# A nanobody against a type III secretion protein

The starting design is a 119-residue nanobody (VHH) that lies against a mostly helical surface of its target, a type III secretion protein from Alphaproteobacteria. All structures and binding outcomes here come from prediction rather than experiment.

Target sequence, possibly a single domain: MSRADTESAELLHSLGYIYMRSGQKGRGLVFLLIANRINPRDPGILRTLAAALIENGAGERALGALEQLMEIDADPSAHLLRARAFWILNDKQKAYRCFRDYLELRGAQ

Starting nanobody: QVQLQESGGGLVQAGGSLRLSCAASGYTSKINFPGWYRQAPGKEREFVAAINRGGSTLYADSVKGRFTISRDNAKNTVYLQMNSLKPEDTAVYYCAALRLGRIDTELYWGQGTQVTVSS

The predicted pose of the binder on its target:
Amino acid sequence: MSRADTESAELLHSLGYIYMRSGQKGRGLVFLLIANRINPRDPGILRTLAAALIENGAGERALGALEQLMEIDADPSAHLLRARAFWILNDKQKAYRCFRDYLELRGAQ
Amino acid sequence: QVQLQESGGGLVQAGGSLRLSCAASGYTSKINFPGWYRQAPGKEREFVAAINRGGSTLYADSVKGRFTISRDNAKNTVYLQMNSLKPEDTAVYYCAALRLGRIDTELYWGQGTQVTVSS
């Protein structure tokens, strides 16, 4: 991946993040989808994209992004995002299990 | 922590020009300036212009051809040159700075500078 592609993905990631934080969740998601297309294995983009998908009600797509994230990043916070995704999908049992996994992994240190 | 200070706002007649500055201070290592945003009363904050570390730019359609964003990396300062101003450009203009982390993202806003364009 070229330096220009990396820089473009970073800019779009930043814009998407800012729009999400401002409550403009649809526009934020569009920028993050483009950033992900340019740099599909960036953990920061995947994390922000998953959160944006959850905020936009797209729980199944968020789980897909989180599977990709967890292949390349061991941070426990991915389990918290999975819990949120299952919660919006109304799968409360899986949501609670993911939250418990998060607490166990966070506390193991 | 990063502090952002916008300056250069004011009252100007339609067709006029203003130049906004946003200076960053504090712990600015690896800080990005995703650009300028504006908010008119009763409206959502909207993107205006962005510039990455390599100098590539992006503009909202409503300002293309009229506004130019630039940066001075040595001064940690980003500028917005606003030409051919219109009354609909009236807003508080905010700069944003952002440090993208693997897990954490640090987002900083300035306090804003008022731009008022009279007809």
């Amino acid at each position: 991946m070229s330096r220009a592609d990396t820089e473009s993905a970073e800019l779009l990631h930043s814009l998407g993040y800012i729009y999400m934080r401002s409550g403009q969740k649809g526009r934020g998601l569009v920028f993050l989808l483009i950033a992900n297309r340019i740099n599909p294995r960036d953990p920061g983009i995947l994390r922000t994209l998953a959160a944006a998908l959850i905020e936009n009600g797209a729980g199944e797509r968020a789980l897909g992004a989180l599977e990709q994230l967890m292949e390349i990043d061991a941070d426990p916070s991915a389990h918290l995002l999975r819990a949120r995704a299952f919660w919006i999908l109304n799968d409360k049992q899986k949501a609670y299990r993911c939250f418990r996994d998060y607490l166990e992994l966070r506390g193991a240190q | 922590q990063v502090q952002l200070q916008e300056s250069g706002g004011g009252l100007v007649q339609a067709g006029g020009s203003l130049r906004l500055s946003c200076a960053a201070s504090g712990y600015t290592s690896k800080i990005n300036f995703p650009g300028w945003y504006r908010q008119a009363p009763g409206k959502e904050r909207e993107f205006v212009a962005a510039i990455n570390r390599g100098g590539s730019t992006l503009y909202a359609d409503s300002v293309k051809g009229r506004f130019t964003i630039s940066r001075d990396n040595a001064k940690n300062t980003v500028y917005l040159q606003m030409n051919s101003l219109k009354p609909e450009d009236t807003a508080v203009y905010y700069c944003a700075a952002l440090r993208l982390g693997r897990i954490d993202t640090e987002l900083y806003w300035g306090q804003g500078t008022q731009v008022t364009v009279s007809s």

Numbering is sequential along each chain, not by an antibody scheme. Target Ile18 is the center of the interface, surrounded by binder Pro34, Tyr37, Leu98, Leu107 and Trp109. The nanobody's framework also meets target Leu15, Tyr19 and Gln24. Of its three complementarity-determining regions (CDRs), CDR2 faces target Glu7 and Glu10, while CDR3 crosses target His13 and Tyr17 and reaches Arg47, Asp73 and Asp75.

Every substitution is in the binder. Each mutant is built on and compared with the template, meaning the best design so far.

## The CDR3 tip and CDR2

The p.Arg102Leu substitution replaces an arginine that forms a salt bridge with target Asp73 and a backbone hydrogen bond with the like-charged target Arg47. If it is introduced, the predicted verdict is severe impairment. No reliable pose emerges. Leucine removes any charge repulsion but cannot pair with aspartate, which may matter more.

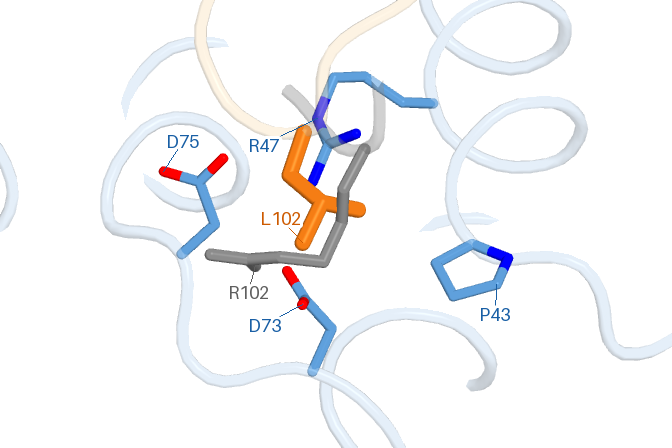
The p.Arg102Leu site, with the old side chain gray, the new one orange, and target Pro43, Arg47, Asp73 and Asp75 blue. Each close-up shows one of several predicted models, with close polar atoms joined by dashes; the text goes by what most predictions agree on, which may be fewer bonds.

Neighboring binder Gly101 has no steady contact with the target. Carrying p.Gly101Ile, the binder is predicted to interact far more weakly than the template. The complex is too uncertain to assign contacts. Glycine allows backbone angles that β-branched isoleucine resists, so it may be needed to shape the loop.

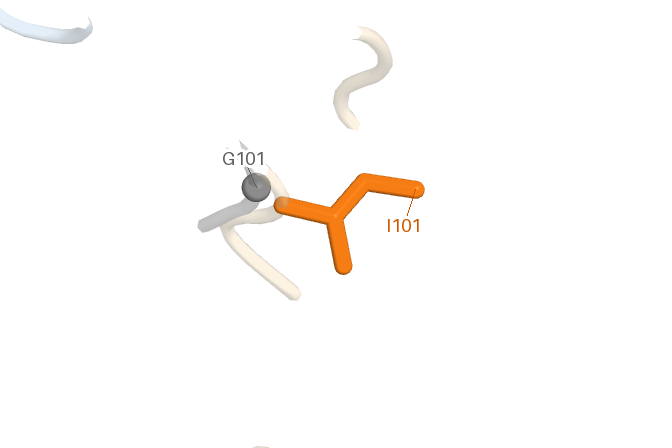
The p.Gly101Ile site, with no target residue close enough to draw.

The double mutant p.Asn52Arg + p.Arg102His changes an asparagine that rests against target Glu7 and the arginine paired with target Asp73. For this mutant, we would expect much weaker binding than the template's. It has no dependable placement on the target, and this result alone cannot divide the blame between the substitutions.

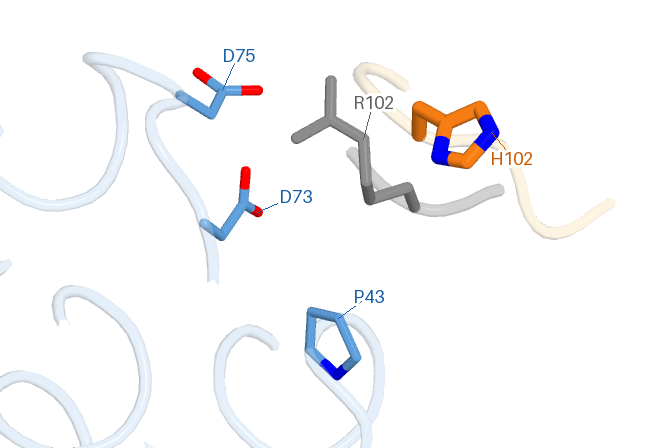
The p.Arg102His substitution of the double mutant, near target Pro43, Asp73 and Asp75.

In CDR2, p.Gly54Ser adds a small polar side chain where glycine only grazes target Glu7. Predicted binding afterward is about the same, and the template is kept. Ser54 hydrogen-bonds to that glutamate, and the charges of binder Arg102 and target Arg47 are no longer close. The new bond may do little more than replace one to water.

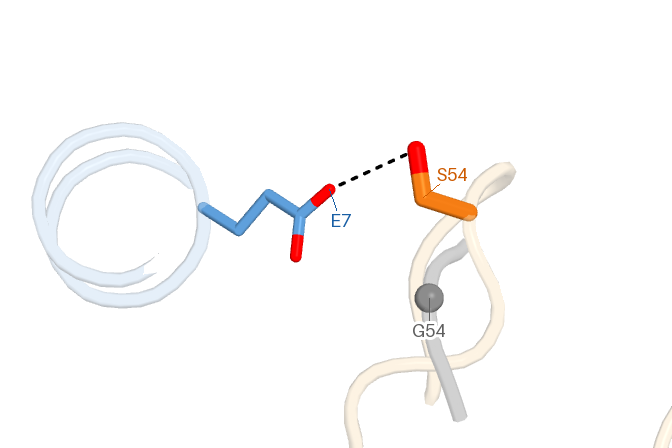
The p.Gly54Ser site beside target Glu7.

The p.Gly54Ile mutant puts a bulky hydrophobic group at the same glancing contact. It loses much of its predicted affinity and has no well-defined pose. Since serine is tolerated, glycine itself seems dispensable, and isoleucine is probably too large or too nonpolar for this spot.

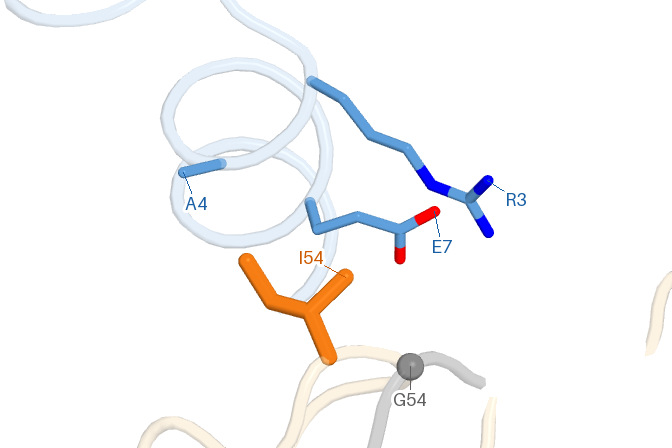
The p.Gly54Ile site with target Arg3, Ala4 and Glu7.

Next, p.Arg102His alone replaces the partner of target Asp73 and Arg47. Per the model, it probably impairs recognition. His102 keeps the backbone bond to target Arg47, hydrogen-bonds to Asp73 and touches Asp75, but the salt bridge is gone. As with leucine, losing the positive charge is a plausible cause. The loss is milder than in the double mutant, suggesting that p.Asn52Arg adds harm there.

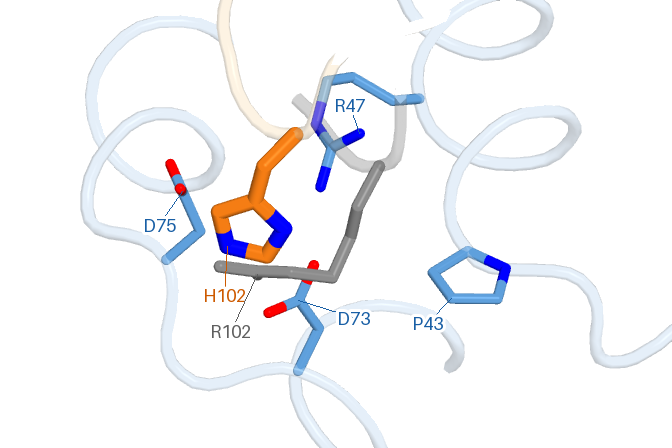
The single p.Arg102His substitution among target Pro43, Arg47, Asp73 and Asp75.

The pair p.Asn52Asp + p.Ile103Met alters residues that lie against target Glu7 and Asp75, respectively. If both are introduced, the computed verdict is a large impairment. No trustworthy pose results. Aspartate could be repelled by target Glu7, but its effect cannot be separated from that of methionine.

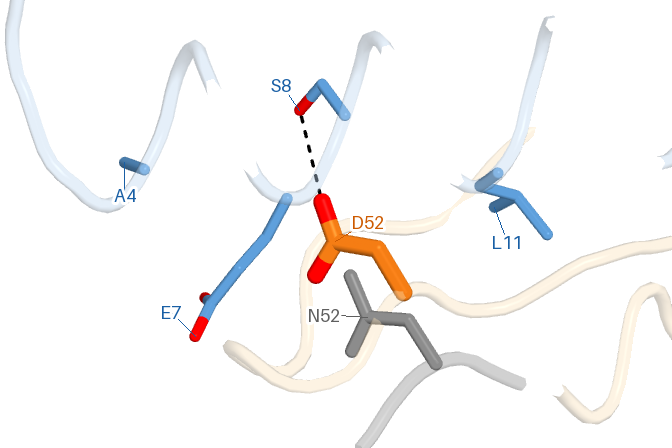
The p.Asn52Asp substitution of the pair, with target Ala4, Glu7, Ser8 and Leu11.

## The flanks of CDR3

The p.Thr105Pro substitution replaces a threonine that leans on target Tyr17. Carrying it, the binder forms a stronger predicted interaction, and this mutant becomes the template. Pro105 meets the same tyrosine, while the close approach of like charges between binder Arg102 and target Arg47 disappears. Proline's ring suits an aromatic partner and may also hold the loop in its bound shape.

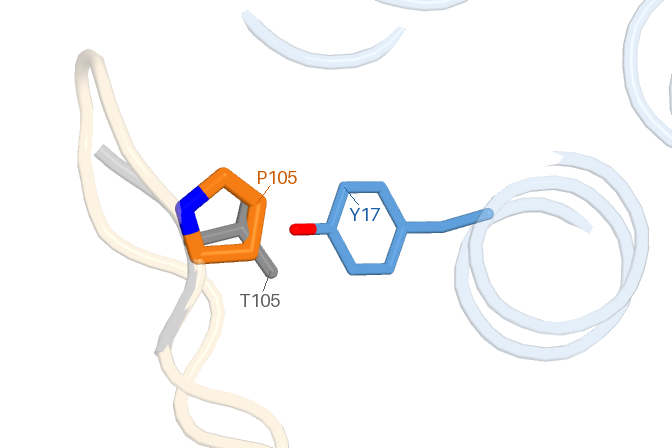
The p.Thr105Pro site beside target Tyr17.

In the new template, binder Leu98 contacts target Ser14 and Tyr17. For p.Leu98His, we would expect far weaker binding. The nanobody cannot be placed with confidence. A rigid, polar ring probably fits poorly beside the hydrophobic center, where its nitrogens may lack hydrogen-bond partners.

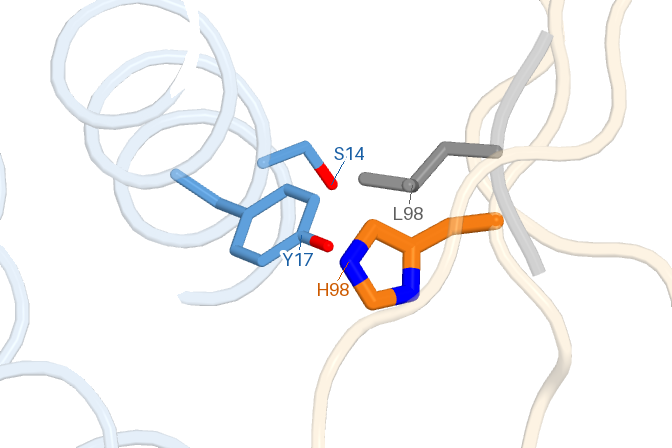
The p.Leu98His site with target Ser14 and Tyr17.

## The hydrophobic edge of CDR2

The p.Leu58Val substitution shortens a side chain that just brushes target Leu12 and Leu15. Modelled binding after this change is weaker. Val58 makes no steady target contact, suggesting that leucine's extra reach is useful even when its contact is light.

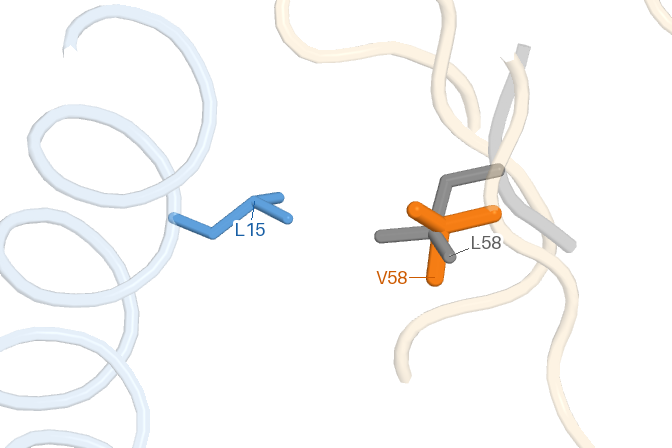
The p.Leu58Val site near target Leu15.

The p.Leu58Asp mutant instead offers a carboxylate to those two target leucines. Its predicted affinity falls sharply, leaving no reliable pose. Aspartate also lacks leucine's reach, and removing water from its charge beside a nonpolar patch probably adds a further cost.

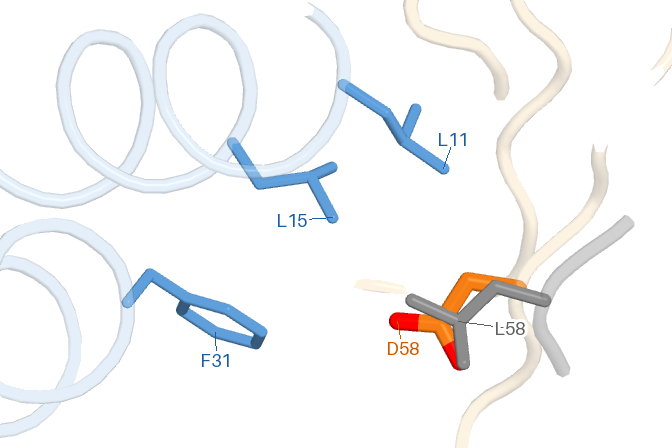
The p.Leu58Asp site with target Leu11, Leu15 and Phe31.

## CDR3 and CDR1 around target Ser14

The p.Leu100Ile substitution moves the branch point of a side chain lying against target Glu10 and His13. According to the model, it probably impairs recognition. Ile100 touches target His13 and Ser14 but loses Glu10. The two residues are isomers, so shape is the likely cause.

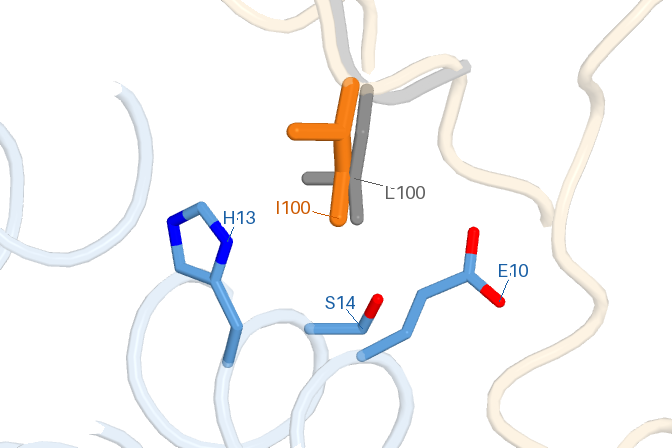
The p.Leu100Ile site with target Glu10, His13 and Ser14.

Back at binder position 98, p.Leu98Val trims the leucine that meets target Ser14 and Tyr17. If it is introduced, the prediction is improvement, and it joins Pro105 in the template. Val98 contacts target Ser14 and Ile18. Binder Pro34 now reaches target Leu15, and binder Pro105 gains a backbone hydrogen bond to target Tyr17. A smaller side chain that is still nonpolar may let its neighbors settle closer to the helix.

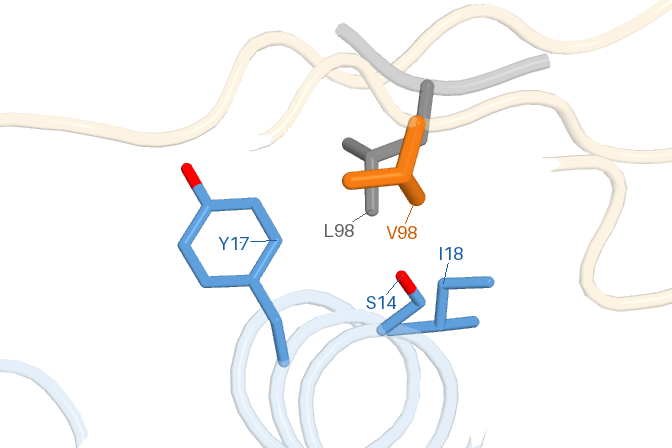
The p.Leu98Val site with target Ser14, Tyr17 and Ile18.

In CDR1, p.Phe33Val + p.Pro34Met replaces a phenylalanine that scarcely reaches target Leu11 and a proline seated on target Ser14, Leu15 and Ile18. Carrying both, the binder is predicted to bind more strongly than the template, and both are carried forward. Val33 fits against target Glu10, Leu11 and Ser14, whereas Met34 has no steady target contact.

The surrounding contacts shift too. Binder Asn32 and Asn52 gain hydrogen bonds to target Glu10, and binder Ser56 gains one to target Glu7. Binder Ala50 leaves target Leu11 and Leu15, and binder Arg53 stops packing against target Glu7. The gain probably reflects this reseating of CDR1 and CDR2, and neither substitution can be credited alone.

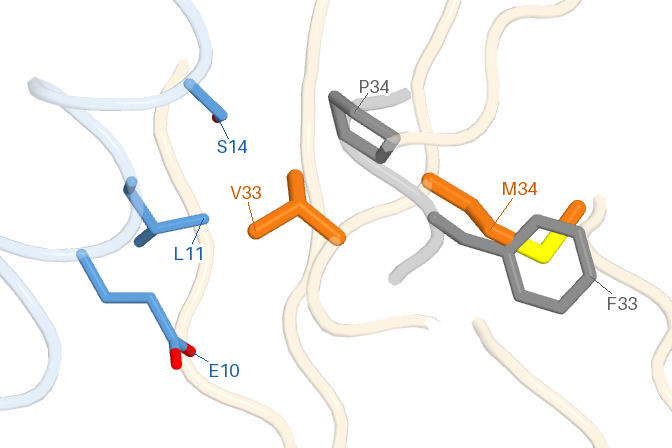
The p.Phe33Val + p.Pro34Met sites with target Glu10, Leu11 and Ser14, the old binder overlaid on the new pose.

## Around target Glu7, Glu10 and Leu11

The pair p.Ser56Arg + p.Leu100Tyr changes the serine bonded to target Glu7 and the leucine now covering target Glu10, His13 and Ser14. For this mutant, we would expect binding on par with the template's, so neither substitution is kept. Arg56 forms a salt bridge with target Glu7 and touches Ala4 and Leu11. Tyr100 keeps leucine's partners and hydrogen-bonds to the backbone of target Glu10 and Ser14, while binder Leu107 picks up target Tyr17. The cost of ordering and desolvating larger side chains may offset these contacts, or the substitutions may cancel each other.

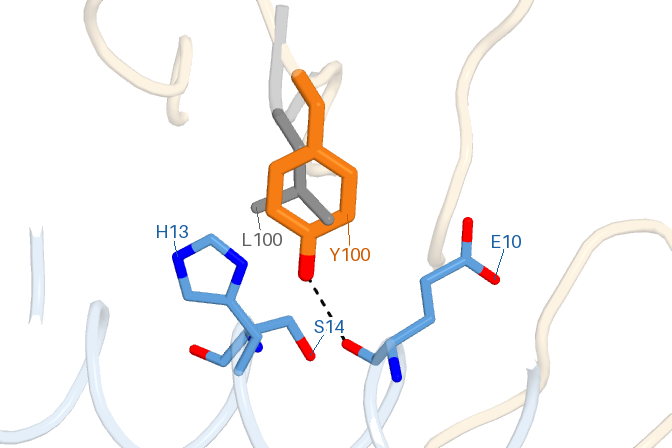
The p.Leu100Tyr substitution of the pair, with target Glu10, His13 and Ser14.

The p.Thr57Val substitution swaps a hydroxyl for a methyl on a residue that skims target Leu11. Computed binding afterward is about the same, and the template stands. Val57 is just as marginal a contact, although binder Leu58 loses touch with target Leu12. The hydroxyl appears to contribute little.

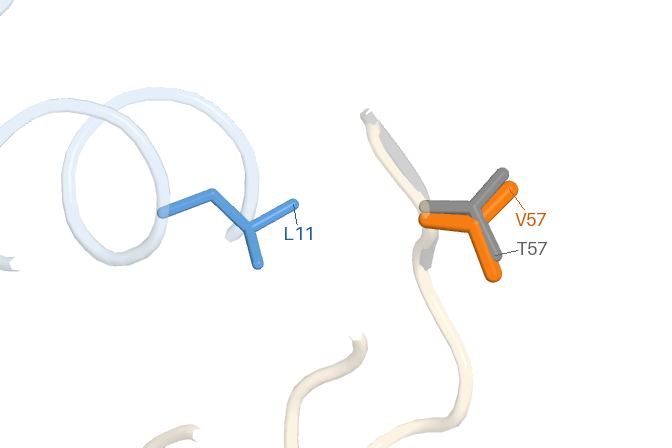
The p.Thr57Val site near target Leu11.

## The interface as a whole

The best design is p.Phe33Val + p.Pro34Met + p.Leu98Val + p.Thr105Pro, which is predicted to bind far better than the start.

Final nanobody: QVQLQESGGGLVQAGGSLRLSCAASGYTSKINVMGWYRQAPGKEREFVAAINRGGSTLYADSVKGRFTISRDNAKNTVYLQMNSLKPEDTAVYYCAAVRLGRIDPELYWGQGTQVTVSS

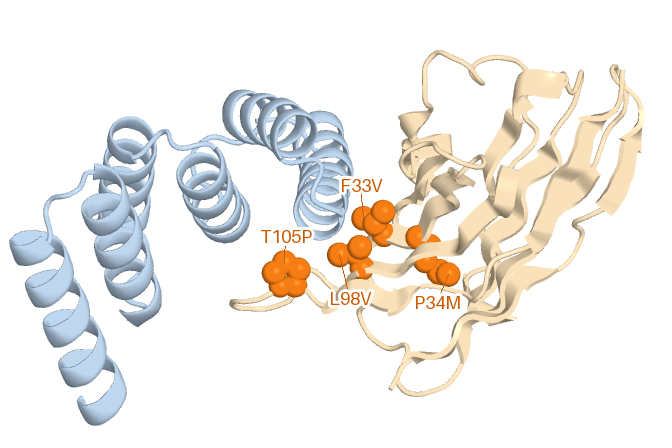
The final complex, with the target pale blue, the binder pale orange, and side chains that differ from the start as orange spheres.

The predictions favor a closely fitted nonpolar center. Binder Tyr37, Val98, Leu107 and Trp109 surround target Ile18, binder Phe47 covers target Leu15 and Tyr19, and binder Pro105 lies on target Tyr17. Of these, only positions 98 and 105 are varied here. The preferred size depends on the site: valine beats leucine at binder position 98, but leucine beats valine at 58 and isoleucine at 100. Binder Val33 and Met34 are favored as a pair.

At the acidic edge, the favored design uses small neutral hydrogen-bonding residues, binder Asn32, Asn52 and Ser56, to meet target Glu10 and Glu7. At the CDR3 tip, the predictions on the starting design favor keeping Gly101 and Arg102, although neither is among the final design's steady contacts.

The predictions disfavor histidine at binder position 98, aspartate at 58, isoleucine at 54 or 101, and leucine or histidine at 102. A charge at 52 is also suspect, though only on the evidence of double mutants. Added polar contacts alone do not ensure stronger predicted binding, which seems to depend more on side chains whose size and shape let the loops sit snugly along the target helix.